# Side-chain changes in a minibinder against UPF0310 protein DFP88_102714

The starting design was a helical minibinder of 93 residues, modelled with its second helix lying across UPF0310 protein DFP88_102714 from Pseudomonadota. Every structure here was computed, and each verdict on binding came from a prediction about the interface, with nothing measured.

Target sequence: MACWIGIASADHVRGGVAGGFAQLGHGRQDAIRALRRGDWLAYYAPREGMGTGAPVQTFTAIGRVTSDAPYHAAQAMGFHPYRVDVDYVAEARPAAIRPLLEGLDLTRGHKEHWGLLLRGPKRRITPDDMRRIAAAMGVPPGALDRAD

Starting binder: MSSRERAIEEFKALSEKIGRKVRRSGKISKKSLQKLRYAFSDLEWAFLGARPTRRDIERVVRYMNTGLFRRLLAAAGSEKQELIRRLERLARR

A model of the two together, with the target as the first chain:
Amino acid sequence: MACWIGIASADHVRGGVAGGFAQLGHGRQDAIRALRRGDWLAYYAPREGMGTGAPVQTFTAIGRVTSDAPYHAAQAMGFHPYRVDVDYVAEARPAAIRPLLEGLDLTRGHKEHWGLLLRGPKRRITPDDMRRIAAAMGVPPGALDRAD
Amino acid sequence: MSSRERAIEEFKALSEKIGRKVRRSGKISKKSLQKLRYAFSDLEWAFLGARPTRRDIERVVRYMNTGLFRRLLAAAGSEKQELIRRLERLARR
């Protein structure tokens, strides 16, 4: 069971939450291929929109992957992006990343250039970092354990 | 500016840039076609997260009726009505 940060604009994440799924790297298979049922995903939004939208630098959604493997969606112009289904935590609240930078395993020691660590479509993180992010988002600690 | 309005402007900006390249060359590259797919997909995602109004749809359709966009879409081998039907479904859900 793995823990991931996914990187997408805040408006994109709202679409995914409304649809109950996630898409990374505009739906490229290599961006999402490693995600499996039971993995945890926290969405980090550097900006509100894709282009030059205002910076927000905020974890905006968090959930558990519920698909066994990524699947194709059908979109316009012959485009077939890959997605996974996600059970998003409805009570999660947005949490800015800056107060977390010194506490996260991912960003500790990289305060000056931490943004480079979040430049890909996704980043694998420690379970402790996922718990820290979830706590910052107001998610109860036991939610991540799921009485497995 | 609302997230829907921003998404429309971002779609216009990206597609206009591609459209100018296509106008010069008369053809669309594989890379540009994929960028156009991404641009429209991002607009659909924004509308899934925030249901578009009738005015939002009218604004996009007006842009799609410009000569630049019609030429771009023809080069991409796609139908304007396919795109419009998809956006209208998001408005009516």

On helix 2, binder L36, R37, Y38, F40 and S41 met the target loop spanning Q75 to F79. Further along, binder W45 and L48 rested against target F21 and a helical stretch around G15. From helix 1, binder R6 and E10 reached target E48 and G51, while binder E82 and R86 on helix 5 leaned on target A76.

## Trial 1: R6->M/E10->L/W45->R

The changes R6->M/E10->L/W45->R scored far below the starting design, which remained the parent, meaning the best design so far. No reliable pose emerged. In the parent, binder R6 formed a salt bridge with target E48, E10 hydrogen-bonded to the target G51 backbone, and W45 covered target H12, G15, G16, F21 and Q23. Disturbing any of these could have contributed.

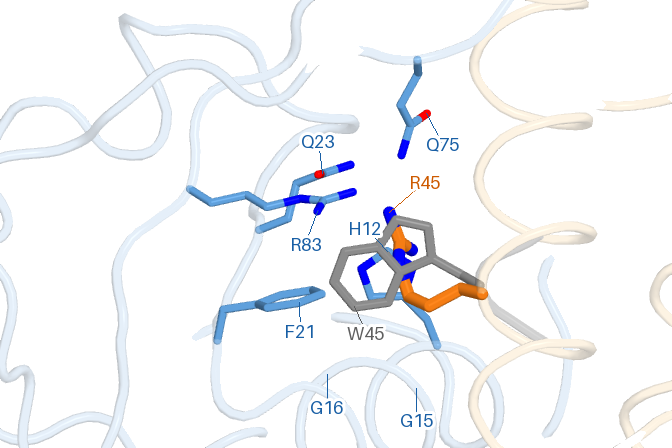
W45->R laid onto the parent's pose, with the old side chain gray, the new one orange, and target residues including H12, G15 and F21 blue. These views use one predicted model apiece and draw its polar contacts as dashes; the description keeps to bonds found in a majority of the models.

## Trial 2: L48->R

L48->R gave a much poorer predicted binder, with no dependable placement on the target. The leucine had lain against target G15 and F21. That nonpolar surface probably offered little to repay stripping water from a charged arginine.

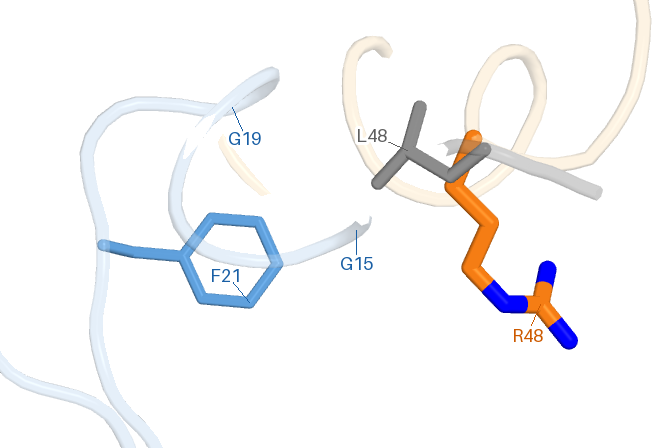
L48->R beside target G15, G19 and F21.

## Trial 3: R86->V

R86->V scored above the parent and was carried forward. On helix 5, the arginine had rested on target Q75 and A76, whereas valine only grazed A76. Binder E82 gained a hydrogen bond to the target M77 backbone, and binder E10 came against target T52. Removing a long, flexible side chain may have let its neighbours settle more comfortably.

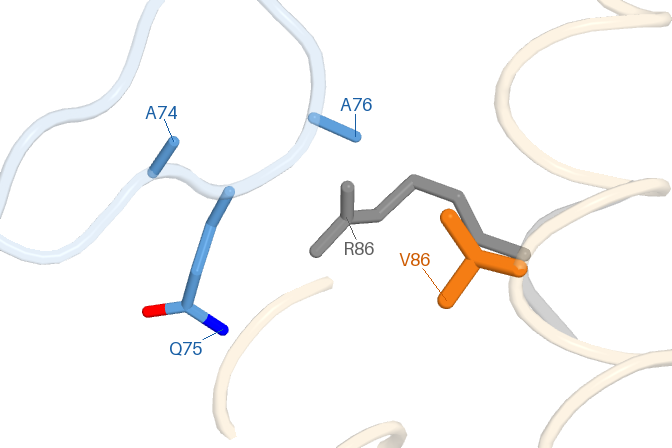
R86->V near target A74, Q75 and A76.

## Trial 4: R37->Q

With R37->Q, the design was a better predicted binder and became the parent. Glutamine on helix 2 preserved the hydrogen bond to the target M77 backbone and the contact with target F79, though it gave up arginine's packing against M77. The bond evidently needed no positive charge, but the contacts did not explain the gain.

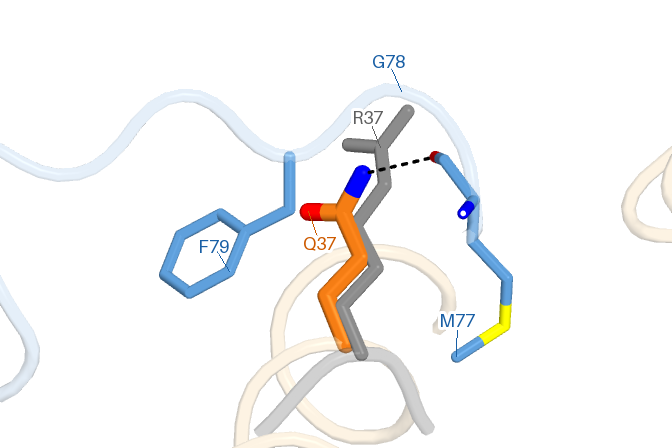
R37->Q with target M77, G78 and F79.

## Trial 5: Y38->L/E44->T/W45->N

Y38->L/E44->T/W45->N fell far below the parent, and its pose was uncertain. Binder Y38 had contacted target H26 and F79, E44 had hydrogen-bonded to target Q75, and W45 had covered the patch around target F21. Shrinking all three probably took too much contact surface from helix 2.

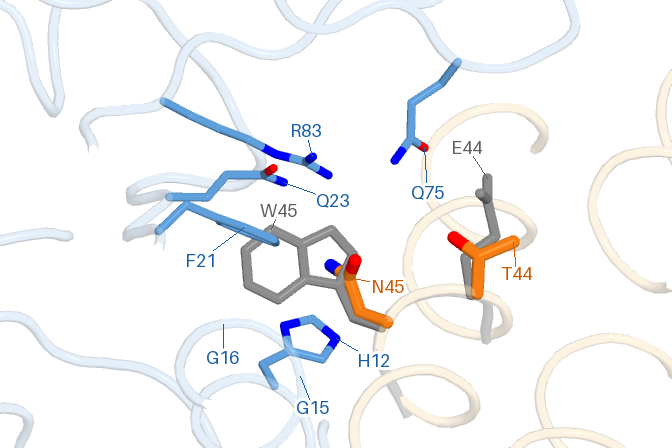
W45->N and E44->T facing target H12, F21, Q23 and Q75.

## Trial 6: F40->Y/E44->D/L83->V

A far poorer predicted binder came from F40->Y/E44->D/L83->V, with no trustworthy pose. Tyrosine added a hydroxyl where binder F40 had met the nonpolar target A76 and M77, and aspartate shortened the reach toward target Q75. Binder L83 had only brushed that loop. Each change was chemically conservative, and their effects could not be separated.

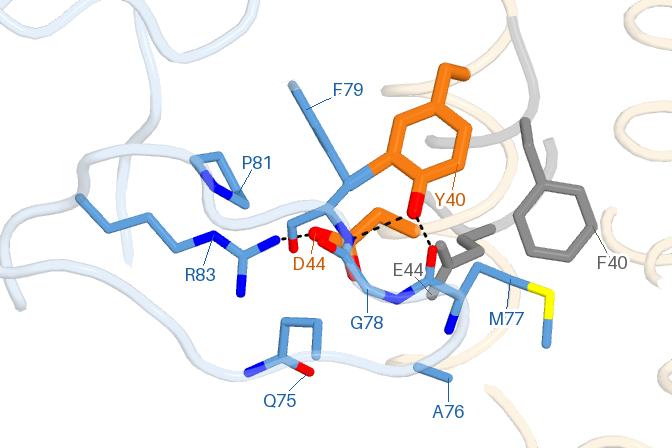
F40->Y and E44->D along target Q75, A76 and M77.

## Trial 7: W45->M

W45->M scored about level with the parent and was not kept. Methionine retained target H12, G15 and F21 while losing G16 and Q23. Nearby, binder D42 gained packing and a backbone hydrogen bond with target H12, and binder E44 settled against target Q75. A flexible hydrophobic side chain apparently sufficed in place of the large ring.

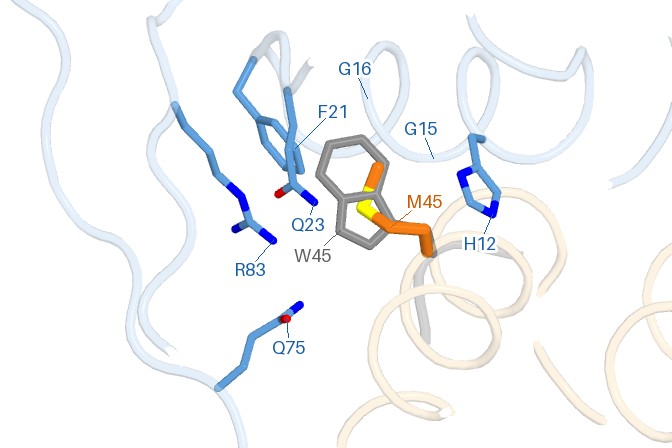
W45->M among target H12, G15, G16, F21 and Q23.

## Trial 8: Q37->I/S41->F/E82->N

The combination Q37->I/S41->F/E82->N scored far below the parent and could not be placed reliably. All three original residues had made hydrogen bonds: binder Q37 and E82 to the target M77 backbone, and binder S41 to target Q75. Isoleucine and phenylalanine side chains cannot make such bonds, which plausibly loosened the modelled hold on this loop.

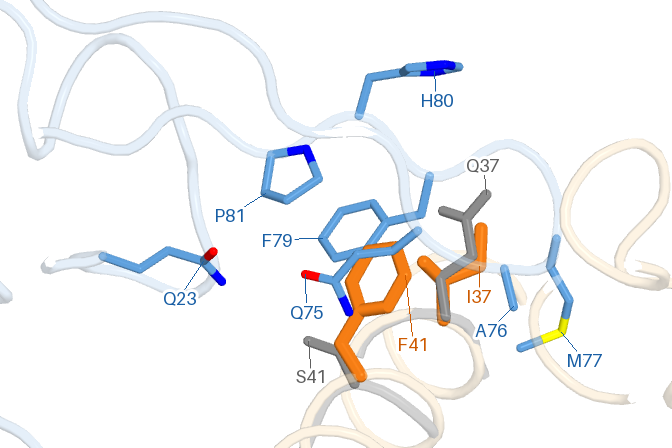
S41->F and Q37->I laid onto the parent's pose, near target Q75, M77 and F79.

## Trial 9: S41->Y

S41->Y alone produced a much poorer predicted binder, whose pose was unresolved. Serine had fitted against target F79 while hydrogen-bonding to target Q75. Tyrosine also carries a hydroxyl, but at the far end of a bulky ring, so crowding at the middle of helix 2 was a likely cause.

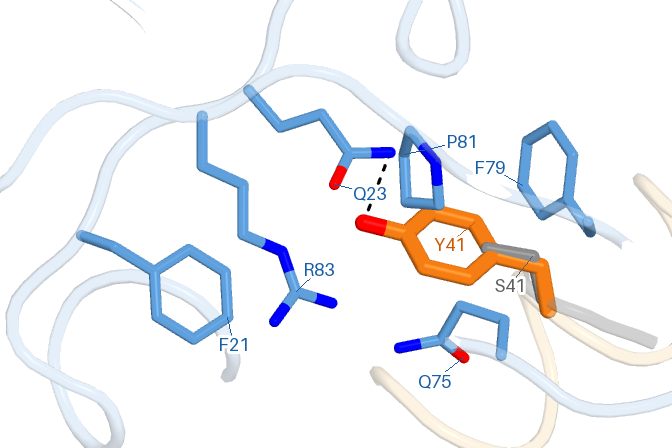
S41->Y with target Q23, Q75, F79 and R83.

## Trial 10: E10->Q/Y38->F/S41->E

E10->Q/Y38->F/S41->E also landed far below the parent. Binder Q10 hydrogen-bonded to target T52 and the M50 backbone, and binder F38 kept the contacts with target H26 and F79. Binder E41 traded the bond to target Q75 for one to Q23 and a salt bridge with R83. These favourable-looking contacts did not explain the drop, although confining a larger, charged residue at position 41 may have been costly.

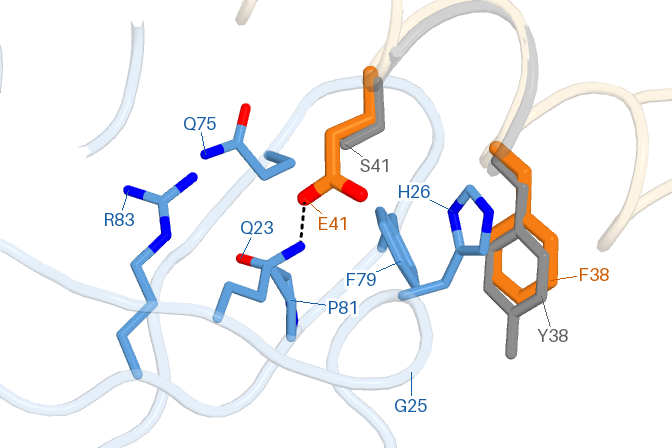
S41->E and Y38->F beside target Q23, H26, F79 and R83.

## Trial 11: E44->Q

The single change E44->Q made a far poorer predicted binder. Glutamate on helix 2 had hydrogen-bonded to target Q75, which glutamine scarcely reached. Binder E10 also lost its proximity to the like-charged target D11. Since the two side chains are similar in size, the result suggested that the carboxylate mattered, perhaps as the stronger hydrogen-bond acceptor.

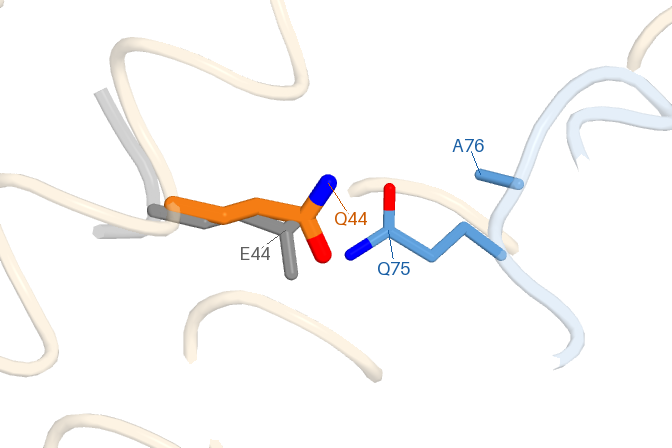
E44->Q next to target Q75 and A76.

## Trial 12: S41->R/L48->Y/L83->V

S41->R/L48->Y/L83->V scored far below the parent and yielded no convincing pose. It enlarged both the serine facing target Q75 and the leucine on target G15 and F21, while trimming a marginal contact on helix 5. Crowding at binder position 41 would fit the earlier trials, but was not isolated here.

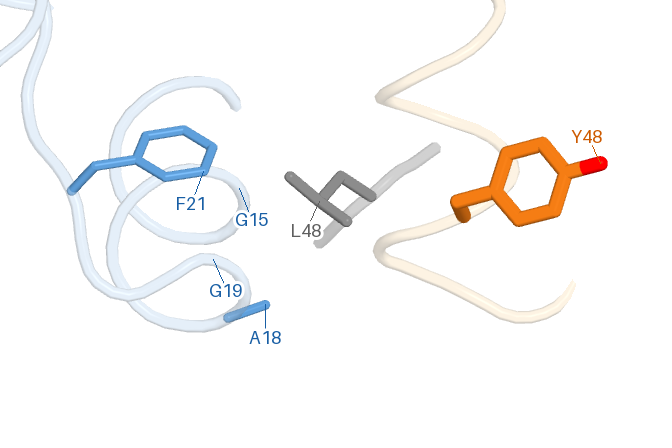
L48->Y laid onto the parent's pose, with target G15, A18, G19 and F21.

## Trial 13: L14->A/Q37->R/W45->M

L14->A/Q37->R/W45->M was a better predicted binder and became the parent. Binder position 14, on helix 1, had no consistent target contact before or after. The restored R37 met target M77 and F79 as glutamine had, and M45 again covered target H12, G15 and F21. Binder R6 gained a salt bridge with target D11 and packing against E48, while nearing the like-charged target R14.

No single change could take the credit. Methionine alone had been neutral, arginine had earlier scored below glutamine, and alanine was never tested alone. A small shift of helix 1 was one possibility, though the same new salt bridge had appeared in trial 10 without rescuing it.

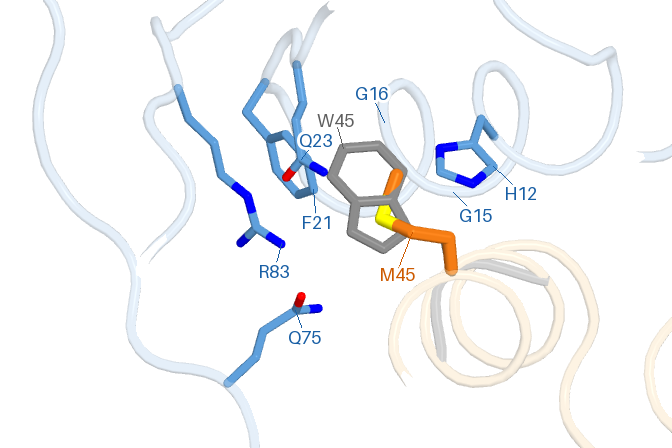
W45->M against target H12, G15, F21 and their neighbours.

## Trial 14: A46->S

A46->S left predicted binding essentially unchanged, so the parent stayed. Alanine on helix 2 had sat against target D11, and serine touched it only lightly. The added hydroxyl found no hydrogen-bond partner on the target.

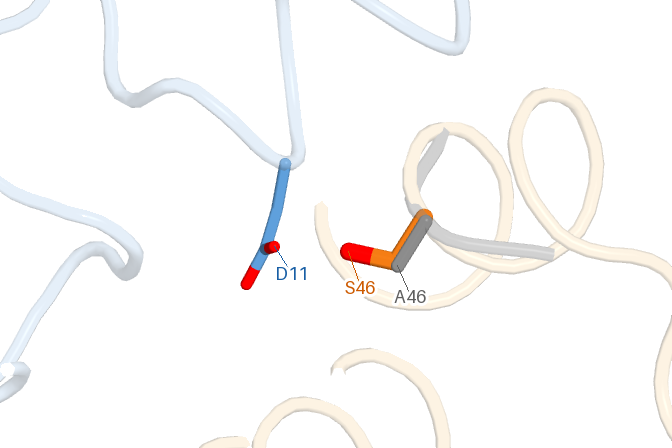
A46->S beside target D11.

## Trial 15: E10->K/A46->L/L48->A

With E10->K/A46->L/L48->A, the design scored far below the parent. Lysine removed the like-charge pairing with target D11 and kept the bond to the M50 backbone, but lost target T52. Binder L46 still met target D11, while A48 retained target G15 and lost F21. Binder R6 also lost its bridge to target D11. Together, these losses probably outweighed any relief of repulsion.

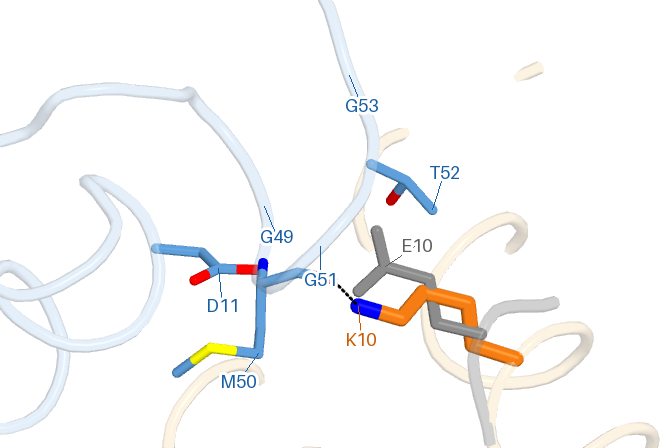
E10->K near target D11, M50, G51 and T52.

## Trial 16: F40->D/S78->V/E82->R

F40->D/S78->V/E82->R was a poorer predicted binder and was set aside. Binder D40 kept target M77 but lost A76, and binder loop position 78 contacted M77 as either residue. Binder R82 lost glutamate's bond to the target M77 backbone and only skimmed A76 and G78. The bridge from binder R6 to target D11 disappeared too. A looser fit on the target loop seemed plausible, despite new contacts from binder Y38, S41 and D42.

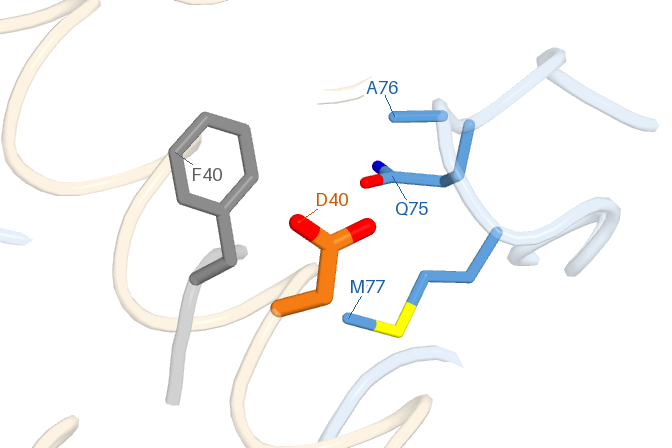
F40->D facing target Q75, A76 and M77.

## The best design and what the predictions favored

The design from trial 13 ranked highest and scored far above the start. It carried L14->A/W45->M/R86->V, with position 37 back at arginine.

Final binder: MSSRERAIEEFKAASEKIGRKVRRSGKISKKSLQKLRYAFSDLEMAFLGARPTRRDIERVVRYMNTGLFRRLLAAAGSEKQELIRVLERLARR

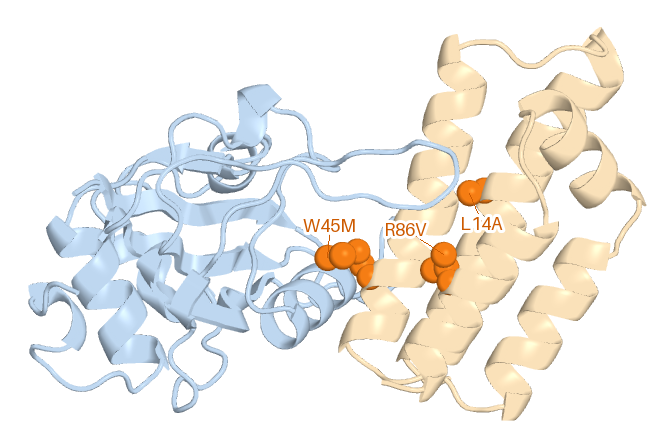
The final complex, with the target pale blue, the binder pale orange, and the side chains changed by L14->A/W45->M/R86->V as orange spheres.

The predictions favored an interface carried by helix 2, with hydrophobic side chains over target G15 and F21: methionine or tryptophan at binder position 45, and leucine at 48. Facing target Q75, they favored a small serine at 41 and glutamate at 44, although E44 packed against Q75 in the final model without its earlier hydrogen bond.

Around target A76, M77 and F79, the best designs kept binder Y38 and F40 as aromatic contacts, a hydrogen-bond donor (arginine or glutamine) at 37, glutamate at 82 and a compact valine at 86. Binder R6 and E10 supplied polar contacts from helix 1, though neither was changed alone.

The clearest things to avoid, each predicted to be very costly by itself, were arginine at binder position 48, a bulky tyrosine at 41, and glutamine in place of the acid at 44.